Student: What is the target, and where does the binder sit?

Tutor: It is a Lon N-terminal domain-containing protein from an Acidobacteriota bacterium. A 75-residue minibinder pairs its second strand with a target strand and touches neighbouring loops and helices. All structures and binding effects here are model predictions, so experiments might show something different.

Student: The target sequence is: MPRTMEPGDAPSGNLLLPVLPLREICLFPEASLTLVTAAAPALRAVEVAQRTGGRLLAVCTKDEGTRETHAVGTIAQLAEDLALSEGGHRVELDGQRRARVVTLMGMDPWVAEATPLPEGDPGDDWGPAVEALARYLHAHADLRSFLDQQRRSKEPMAWVNLACQHLPIAATARQKLLDADAPERCVKISRGLDALLRKEQGAWSSGI

The starting binder is: MKLKSLLKEIEDYFEIFKKIIKEIKDDEFKKEFVKKLKKIFKKIFKEYGFDPKNGIDIRVSFDGDDLFIYIFKNR

Predicted structure:
């Protein structure tokens, strides 16, 4: 009898990945994130990723202490994993493609069946997004100092994604930027950031 | 190294405050205590010279008894 499918394989295009649950911070494509934690679910995900090629799904949970995740996370390559003398680990993650969680299963570690999501081509839409970011950052000197130091070393879309990680916006709004593909993310930034800046300048204090 | 010293100080503080947090029965008071603790950590970061002006952005989140420290560093 011919073999048509391997047992345990996900449908074409889907992946089975250990899940690294994050809180409040999203990992964006082509961005980096260093995490220091002793949280058991995170350590288990890192341990499994180390033994299985170094990939995991970084995805935010919806609330404190919950297993419920947002629907979209980022496939990450584990770039560094250092055990700390007091316990816990320092972990460096390099964001690759976004993925949608199809099924979340397991607890030790958390495991997801995930389908990779296309980023699309931002075309010329990254230009207006960069310009909107520049206007916004002009009013936010600390954030500007941090982000501008990396602007020349990154491709424009990668820099836009890095900025999305750092904008002083609600976690749910940041998640919506991650849910979007590259062209939509650029449009959301170019349209939404100017409005946010006007609100801050009209009546509200800037964040510190 | 300054970063290693910061991480140890943060972990030492968190271990102490984690015990206090576990003894707090009022959920609203617990939330306010955690908020104040994040402000204390932010002040400590600043005293070590870790802030966006110096090319380092450090953020902290809590998830129950667990501490998440996010480090973003420019070259």
């Amino acid at each position: 009898m011919p073999r048509t499918m391997e047992p345990g394989d996900a449908p074409s295009g889907n992946l089975l990945l250990p899940v690294l649950p994050l809180r409040e911070i999203c990992l964006f494509p082509e961005a980096s994130l260093t995490l220091v934690t002793a949280a058991a679910p995170a350590l288990r995900a890192v341990e499994v990723a180390q033994r299985t090629g170094g990939r995991l799904l970084a995805v935010c949970t919806k609330d404190e202490g919950t297993r419920e995740t947002h629907a979209v996370g980022t496939i990450a390559q584990l770039a560094e994993d250092l055990a700390l003398s007091e316990g816990g680990h320092r972990v460096e993650l390099d964001g690759q493609r976004r993925a949608r969680v199809v099924t979340l299963m397991g607890m030790d570690p958390w495991v997801a069946e995930a389908t990779p999501l296309p980023e699309g081509d931002p075309g010329d839409d990254w230009g207006p997004a960069v310009e909107a970011l520049a206007r916004y950052l002009h009013a936010h000197a600390d954030l500007r100092s941090f982000l501008d130091q990396q602007r020349r070393s990154k491709e424009p879309m990668a820099w836009v994604n890095l900025a999305c990680q750092h904008l002083p916006i609600a976690a749910t709004a940041r998640q919506k930027l991650l849910d979007a593909d590259a062209p939509e993310r650029c449009v959301k930034i170019s349209r939404g950031l100017d409005a946010l800046l006007r609100k801050e300048q009209g009546a509200w204090s800037s964040g510190i | 190294m300054k970063l290693k010293s910061l991480l140890k100080e943060i972990e030492d503080y968190f271990e102490i405050f984690k015990k206090i947090i576990k003894e707090i029965k009022d959920d609203e008071f617990k939330k306010e205590f955690v908020k104040k603790l994040k402000k204390i950590f932010k002040k400590i970061f600043k005293e070590y010279g870790f802030d966006p002006k110096n090319g380092i952005d450090i953020r902290v989140s809590f998830d129950g008894d667990d501490l998440f420290i996010y480090i973003f560093k420019n070259r």

What happens with D57I, F62K and K73R in the binder's strands?

Tutor: The variant scores far below the start, which remains the working design. Binder D57 originally lies against target F146 and hydrogen-bonds to H166, while the other two positions only graze the target. The variant cannot be placed reliably, so its contacts offer no explanation.

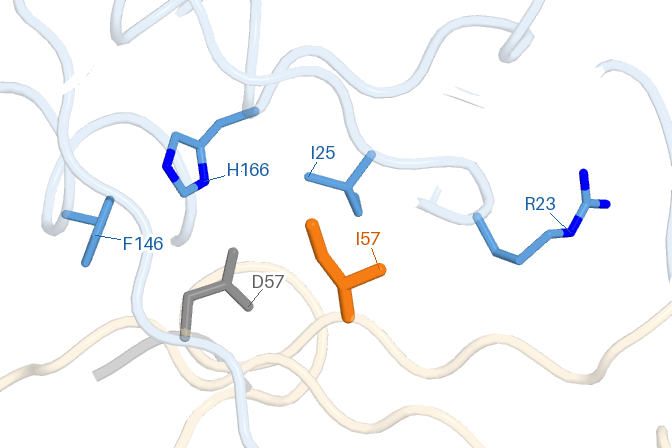
D57I overlaid on the earlier pose near target F146 and H166, with the old side chain gray, the new one orange and target residues blue. These views use one predicted model apiece and draw its polar contacts as dashes; the discussion ignores those that don't recur across predictions.

Student: What about E15F, in the first helix?

Tutor: That is predicted to improve binding and becomes the working design. The glutamate had no steady partner, whereas phenylalanine rests on target L84 and E86, plausibly covering nonpolar surface. Binder E11 also gains a salt bridge to target R90.

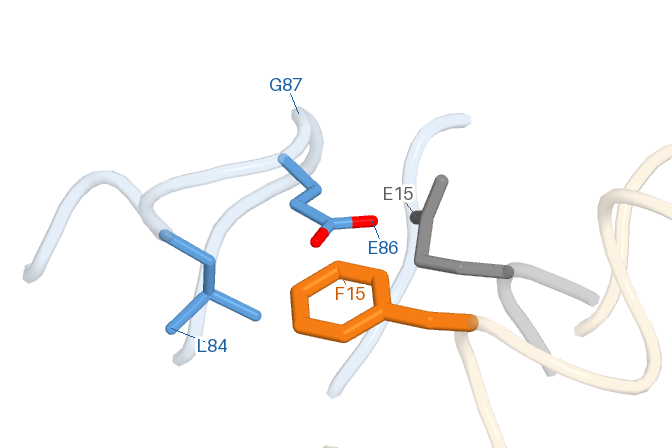
E15F near target L84, E86 and G87, with the old binder overlaid on the new pose.

Student: And F15I, F41L and F62K together?

Tutor: A predicted gain, and all three carry forward. Binder I15 keeps contact with target E86, while binder F14 picks up target L84. On the first strand, K62 forms a salt bridge with target E64, which phenylalanine could not. Position 41 stays off the interface. The charge pairing may help, but no change is isolated.

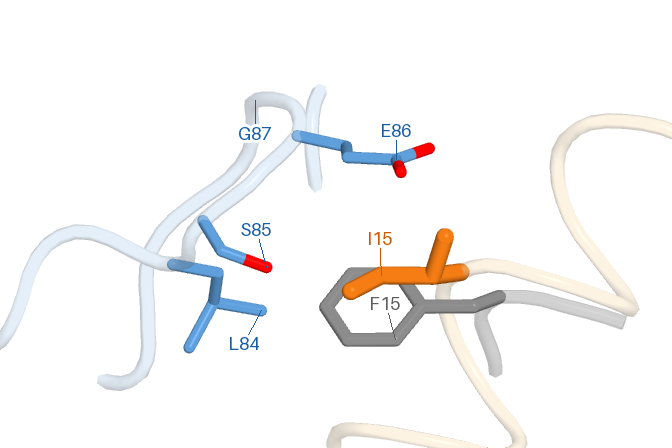
F15I beside target L84, S85, E86 and G87.

Student: How do P52F and K53Q in the loop fare, with F68L in the second strand?

Tutor: They are predicted to destabilize the complex greatly. Binder F52 settles against target D142, L143 and F146, and binder Q53 hydrogen-bonds to that aspartate. But F68 spanned target R23, L35, T37 and A39, and the smaller leucine reaches only I25. The pose shifts and binder F14 loses contacts, which may outweigh the loop's gains.

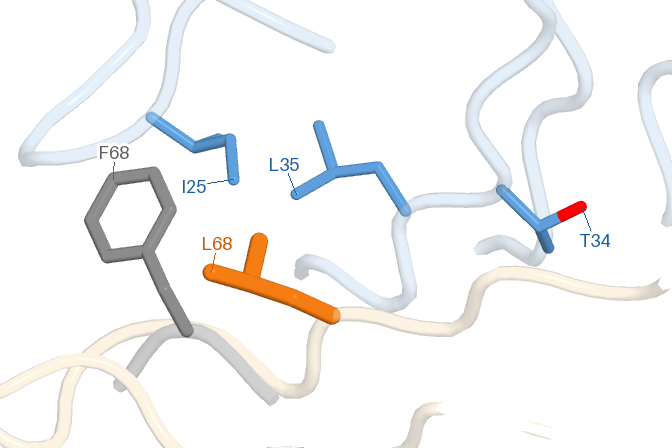
F68L near target I25, T34 and L35, with the old binder overlaid on the new pose.

Student: What does F72M do alone?

Tutor: It brings a large predicted loss. This second-strand ring sat against target L33, Q165 and H166, while methionine meets Q149 and Q150 instead. A flat, rigid ring probably fits between the target's strand and helix better than a flexible chain.

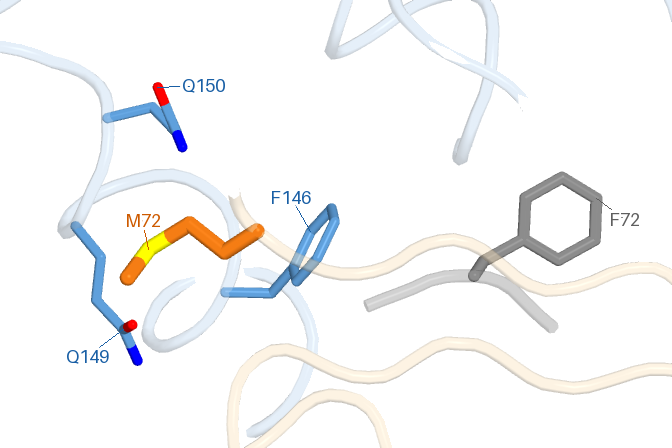
F72M near target F146, Q149 and Q150, with the old binder overlaid on the new pose.

Student: And E11D with I71L?

Tutor: The pair scores far below the working design. Binder D11 retains target L84 and the salt bridge to R90. Position 71, however, loses both its packing and its backbone hydrogen bond with target T34. Isoleucine's branching near the backbone favors strands, so leucine may loosen the pairing, though the changes are not separated here.

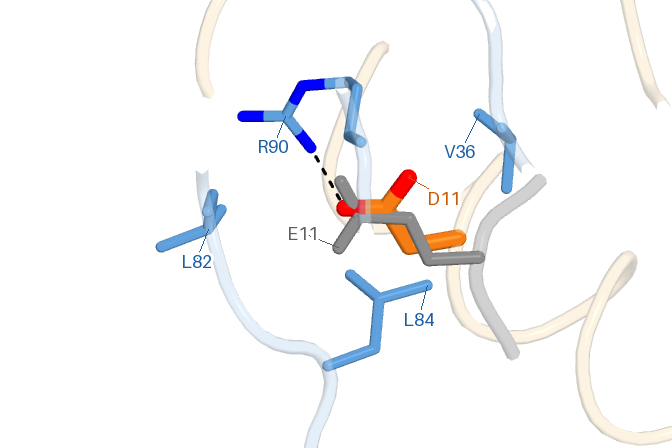
E11D among target V36, L82, L84 and R90.

Student: What comes of D27N, D51S, D57L and S61A?

Tutor: This set is predicted to stabilize the complex and joins the working design. D27N removes a negative charge near target E64. Binder L57 still touches target F146 and H166, and binder A61 still touches target R23 and E24, though each gives up a hydrogen bond. Position 51 has no steady partner. Less repulsion and more nonpolar packing could both contribute.

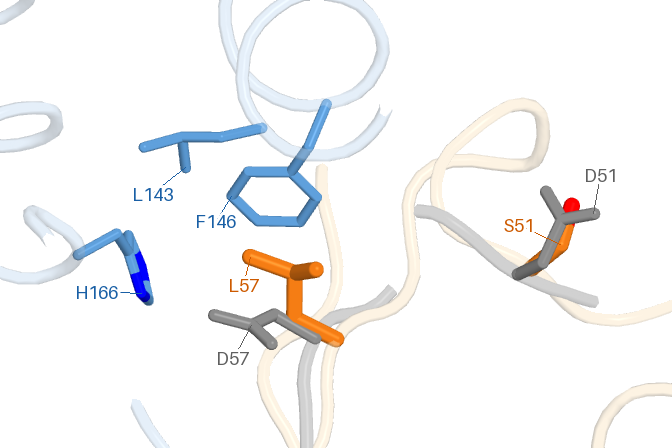
D57L and D51S, with target L143, F146 and H166.

Student: What about E9D in the first helix?

Tutor: It is predicted to impair binding severely. Neither side chain touches the target consistently, so the contacts don't explain it. Aspartate's lower helix propensity is one possibility.

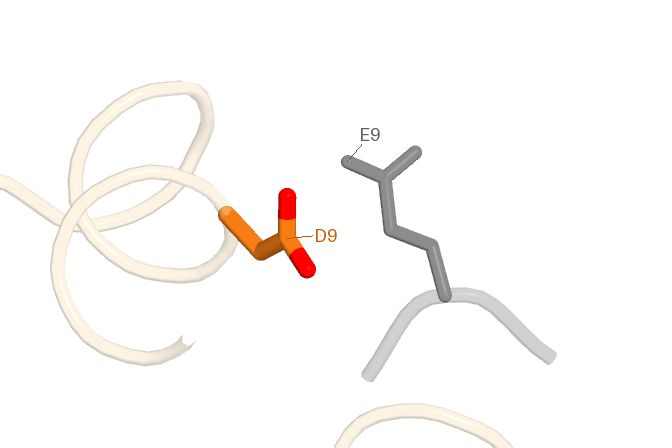
E9D, with the old binder overlaid on the new pose and no target residue close enough to draw.

Student: And I15F, N27D, L57D and A61S?

Tutor: Together they give a large predicted loss. Binder F15 reaches target V36, L84, E86 and G87, but binder D57 and S61 now only brush target F146 and E24, respectively. D27 has no steady contact. Since phenylalanine at 15 helped earlier, weaker first-strand packing is a plausible cause, though unproven.

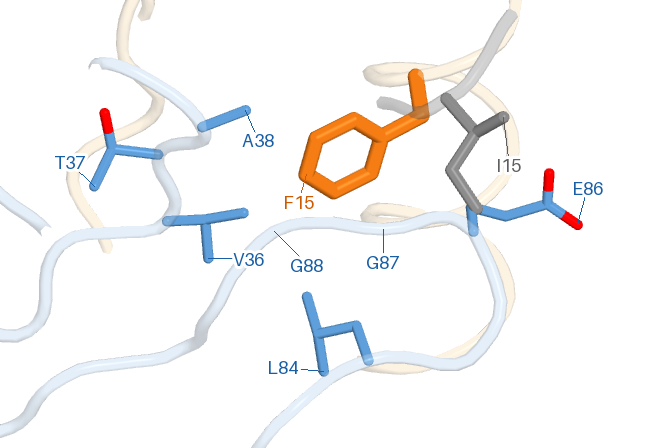
I15F near target V36, L84, E86 and G87.

Student: How about K62M, D66Q and F72M?

Tutor: That variant scores far below the working design. Binder Q66 adds a hydrogen bond to target A39's backbone, but M62 gives up the salt bridge with target E64. This time M72 keeps target L33 and H166 and adds F146, so any cost there may lie in the quality of the fit.

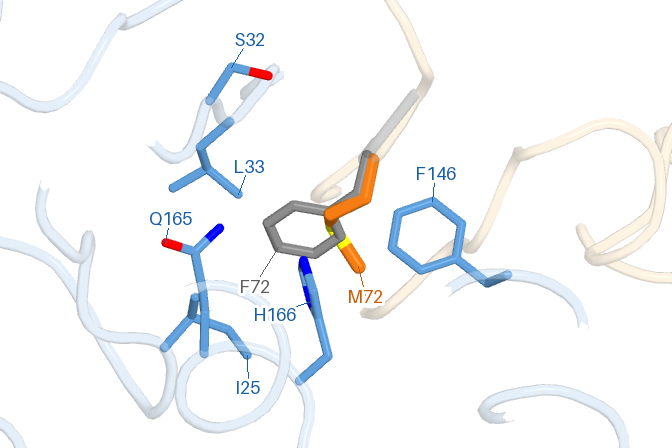
F72M among target I25, L33, F146 and H166.

Student: What happens with E11D and R59E?

Tutor: They score above the working design, and both are kept. Binder D11 holds its salt bridge to target R90 and now also rests against it. Position 59 stays on target I25, but no longer puts a positive charge near target R174, which may relieve repulsion. Neither change earns sole credit, but the result casts more suspicion on I71L in the earlier pair.

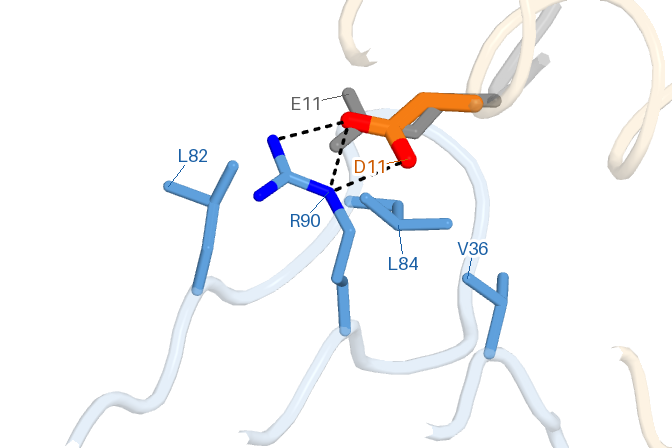
E11D beside target L84 and R90.

Student: And D11G with A61L?

Tutor: The predicted loss is large, with no dependable pose to inspect. Glycine cannot make the salt bridge to target R90 and tends to weaken helices. Leucine might crowd target R23 and E24, where alanine fitted. Both reasons are conjecture.

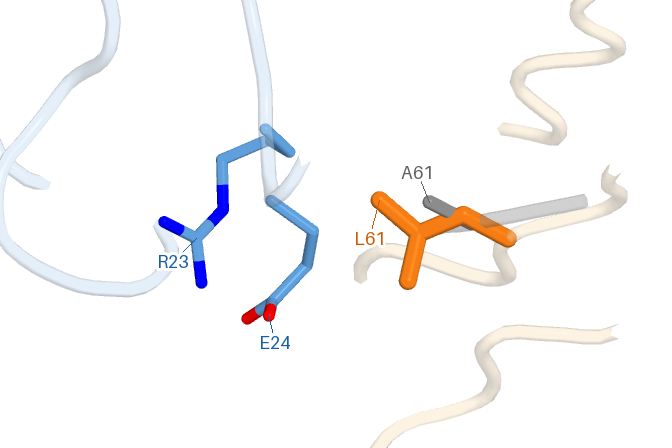
A61L next to target R23 and E24.

Student: What do K43E, F50L and N54T do?

Tutor: They score about level, so the working design stays. Binder positions 43, in the second helix, and 50, in the loop, have no lasting target contact either way. Position 54 only skims target Q149 before and after.

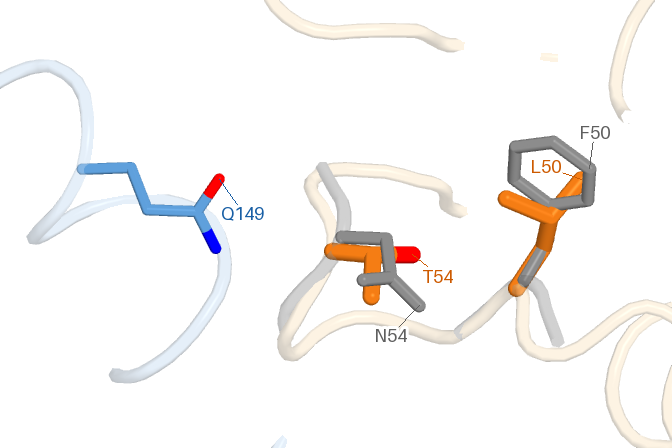
N54T and F50L, with target Q149.

Student: How do I15L, L57K, A61L and Y70F compare?

Tutor: They are predicted to impair binding. Binder F70 keeps the ring's nonpolar contacts, but lacks the hydroxyl that bonded to target R23's backbone. Binder L61 touches target E24 and I25, leaving R23. Binder K57 trades packing against target H166 for a hydrogen bond, while position 15 keeps its partners. The lost hydroxyl or added bulk could be responsible.

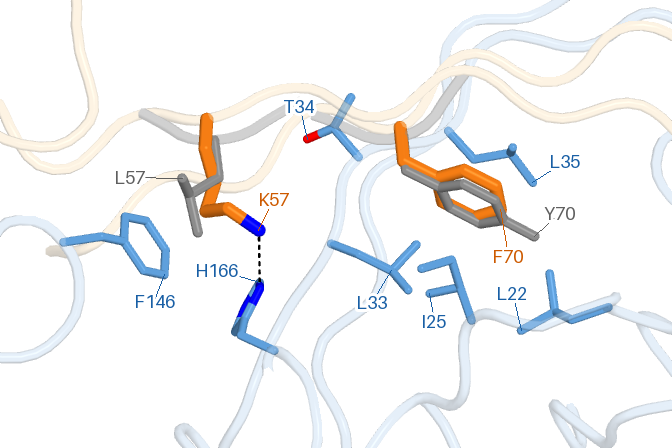
Y70F and L57K, with target L22, I25, L33, L35, F146 and H166.

Student: And K4Q, L37V and E47S?

Tutor: Predicted binding is essentially unchanged, and they are not adopted. None of these helix positions engages the target steadily, before or after.

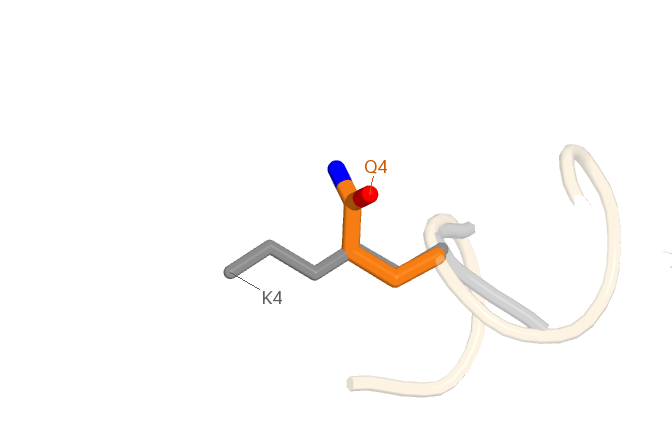
K4Q, with no target residue close enough to draw.

Student: Which design comes out best overall?

Tutor: The one carrying E11D, E15I, D27N, F41L, D51S, D57L, R59E, S61A and F62K. It scores far above the start, with a confidently predicted interface.

Its sequence is: MKLKSLLKEIDDYFIIFKKIIKEIKDNEFKKEFVKKLKKILKKIFKEYGFSPKNGILIEVAKDGDDLFIYIFKNR

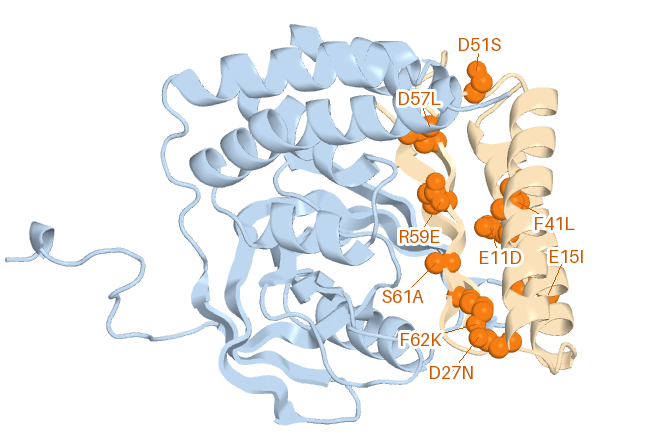
The final complex, with the target pale blue, the binder pale orange and side chains that differ from the start as orange spheres.

Student: So what does this target want from a binder?

Tutor: The predictions favor a strand whose L67, I69 and I71 backbones bond to target T37, V36 and T34, with aromatic rings alongside. Binder F68 covers target L35 and A39, Y70 combines nonpolar packing with a bond to target R23's backbone, and F72 lies against target L33 and H166. Of these rings, only F72 is tested alone.

Around that strand, they favor a hydrophobic residue at binder 15 near target L84, leucine at 57 against target F146, and a small side chain at 61. The favored charges are complementary: an acid at 11 for target R90, lysine at 62 for target E64, and no like-charge pairing at 27 or 59. Most of this rests on combined changes.

The predictions argue against replacing the strand's rings, disturbing its pairing at 71 or enlarging 61. They also caution against assuming that a conservative change away from the interface, such as E9D, is harmless.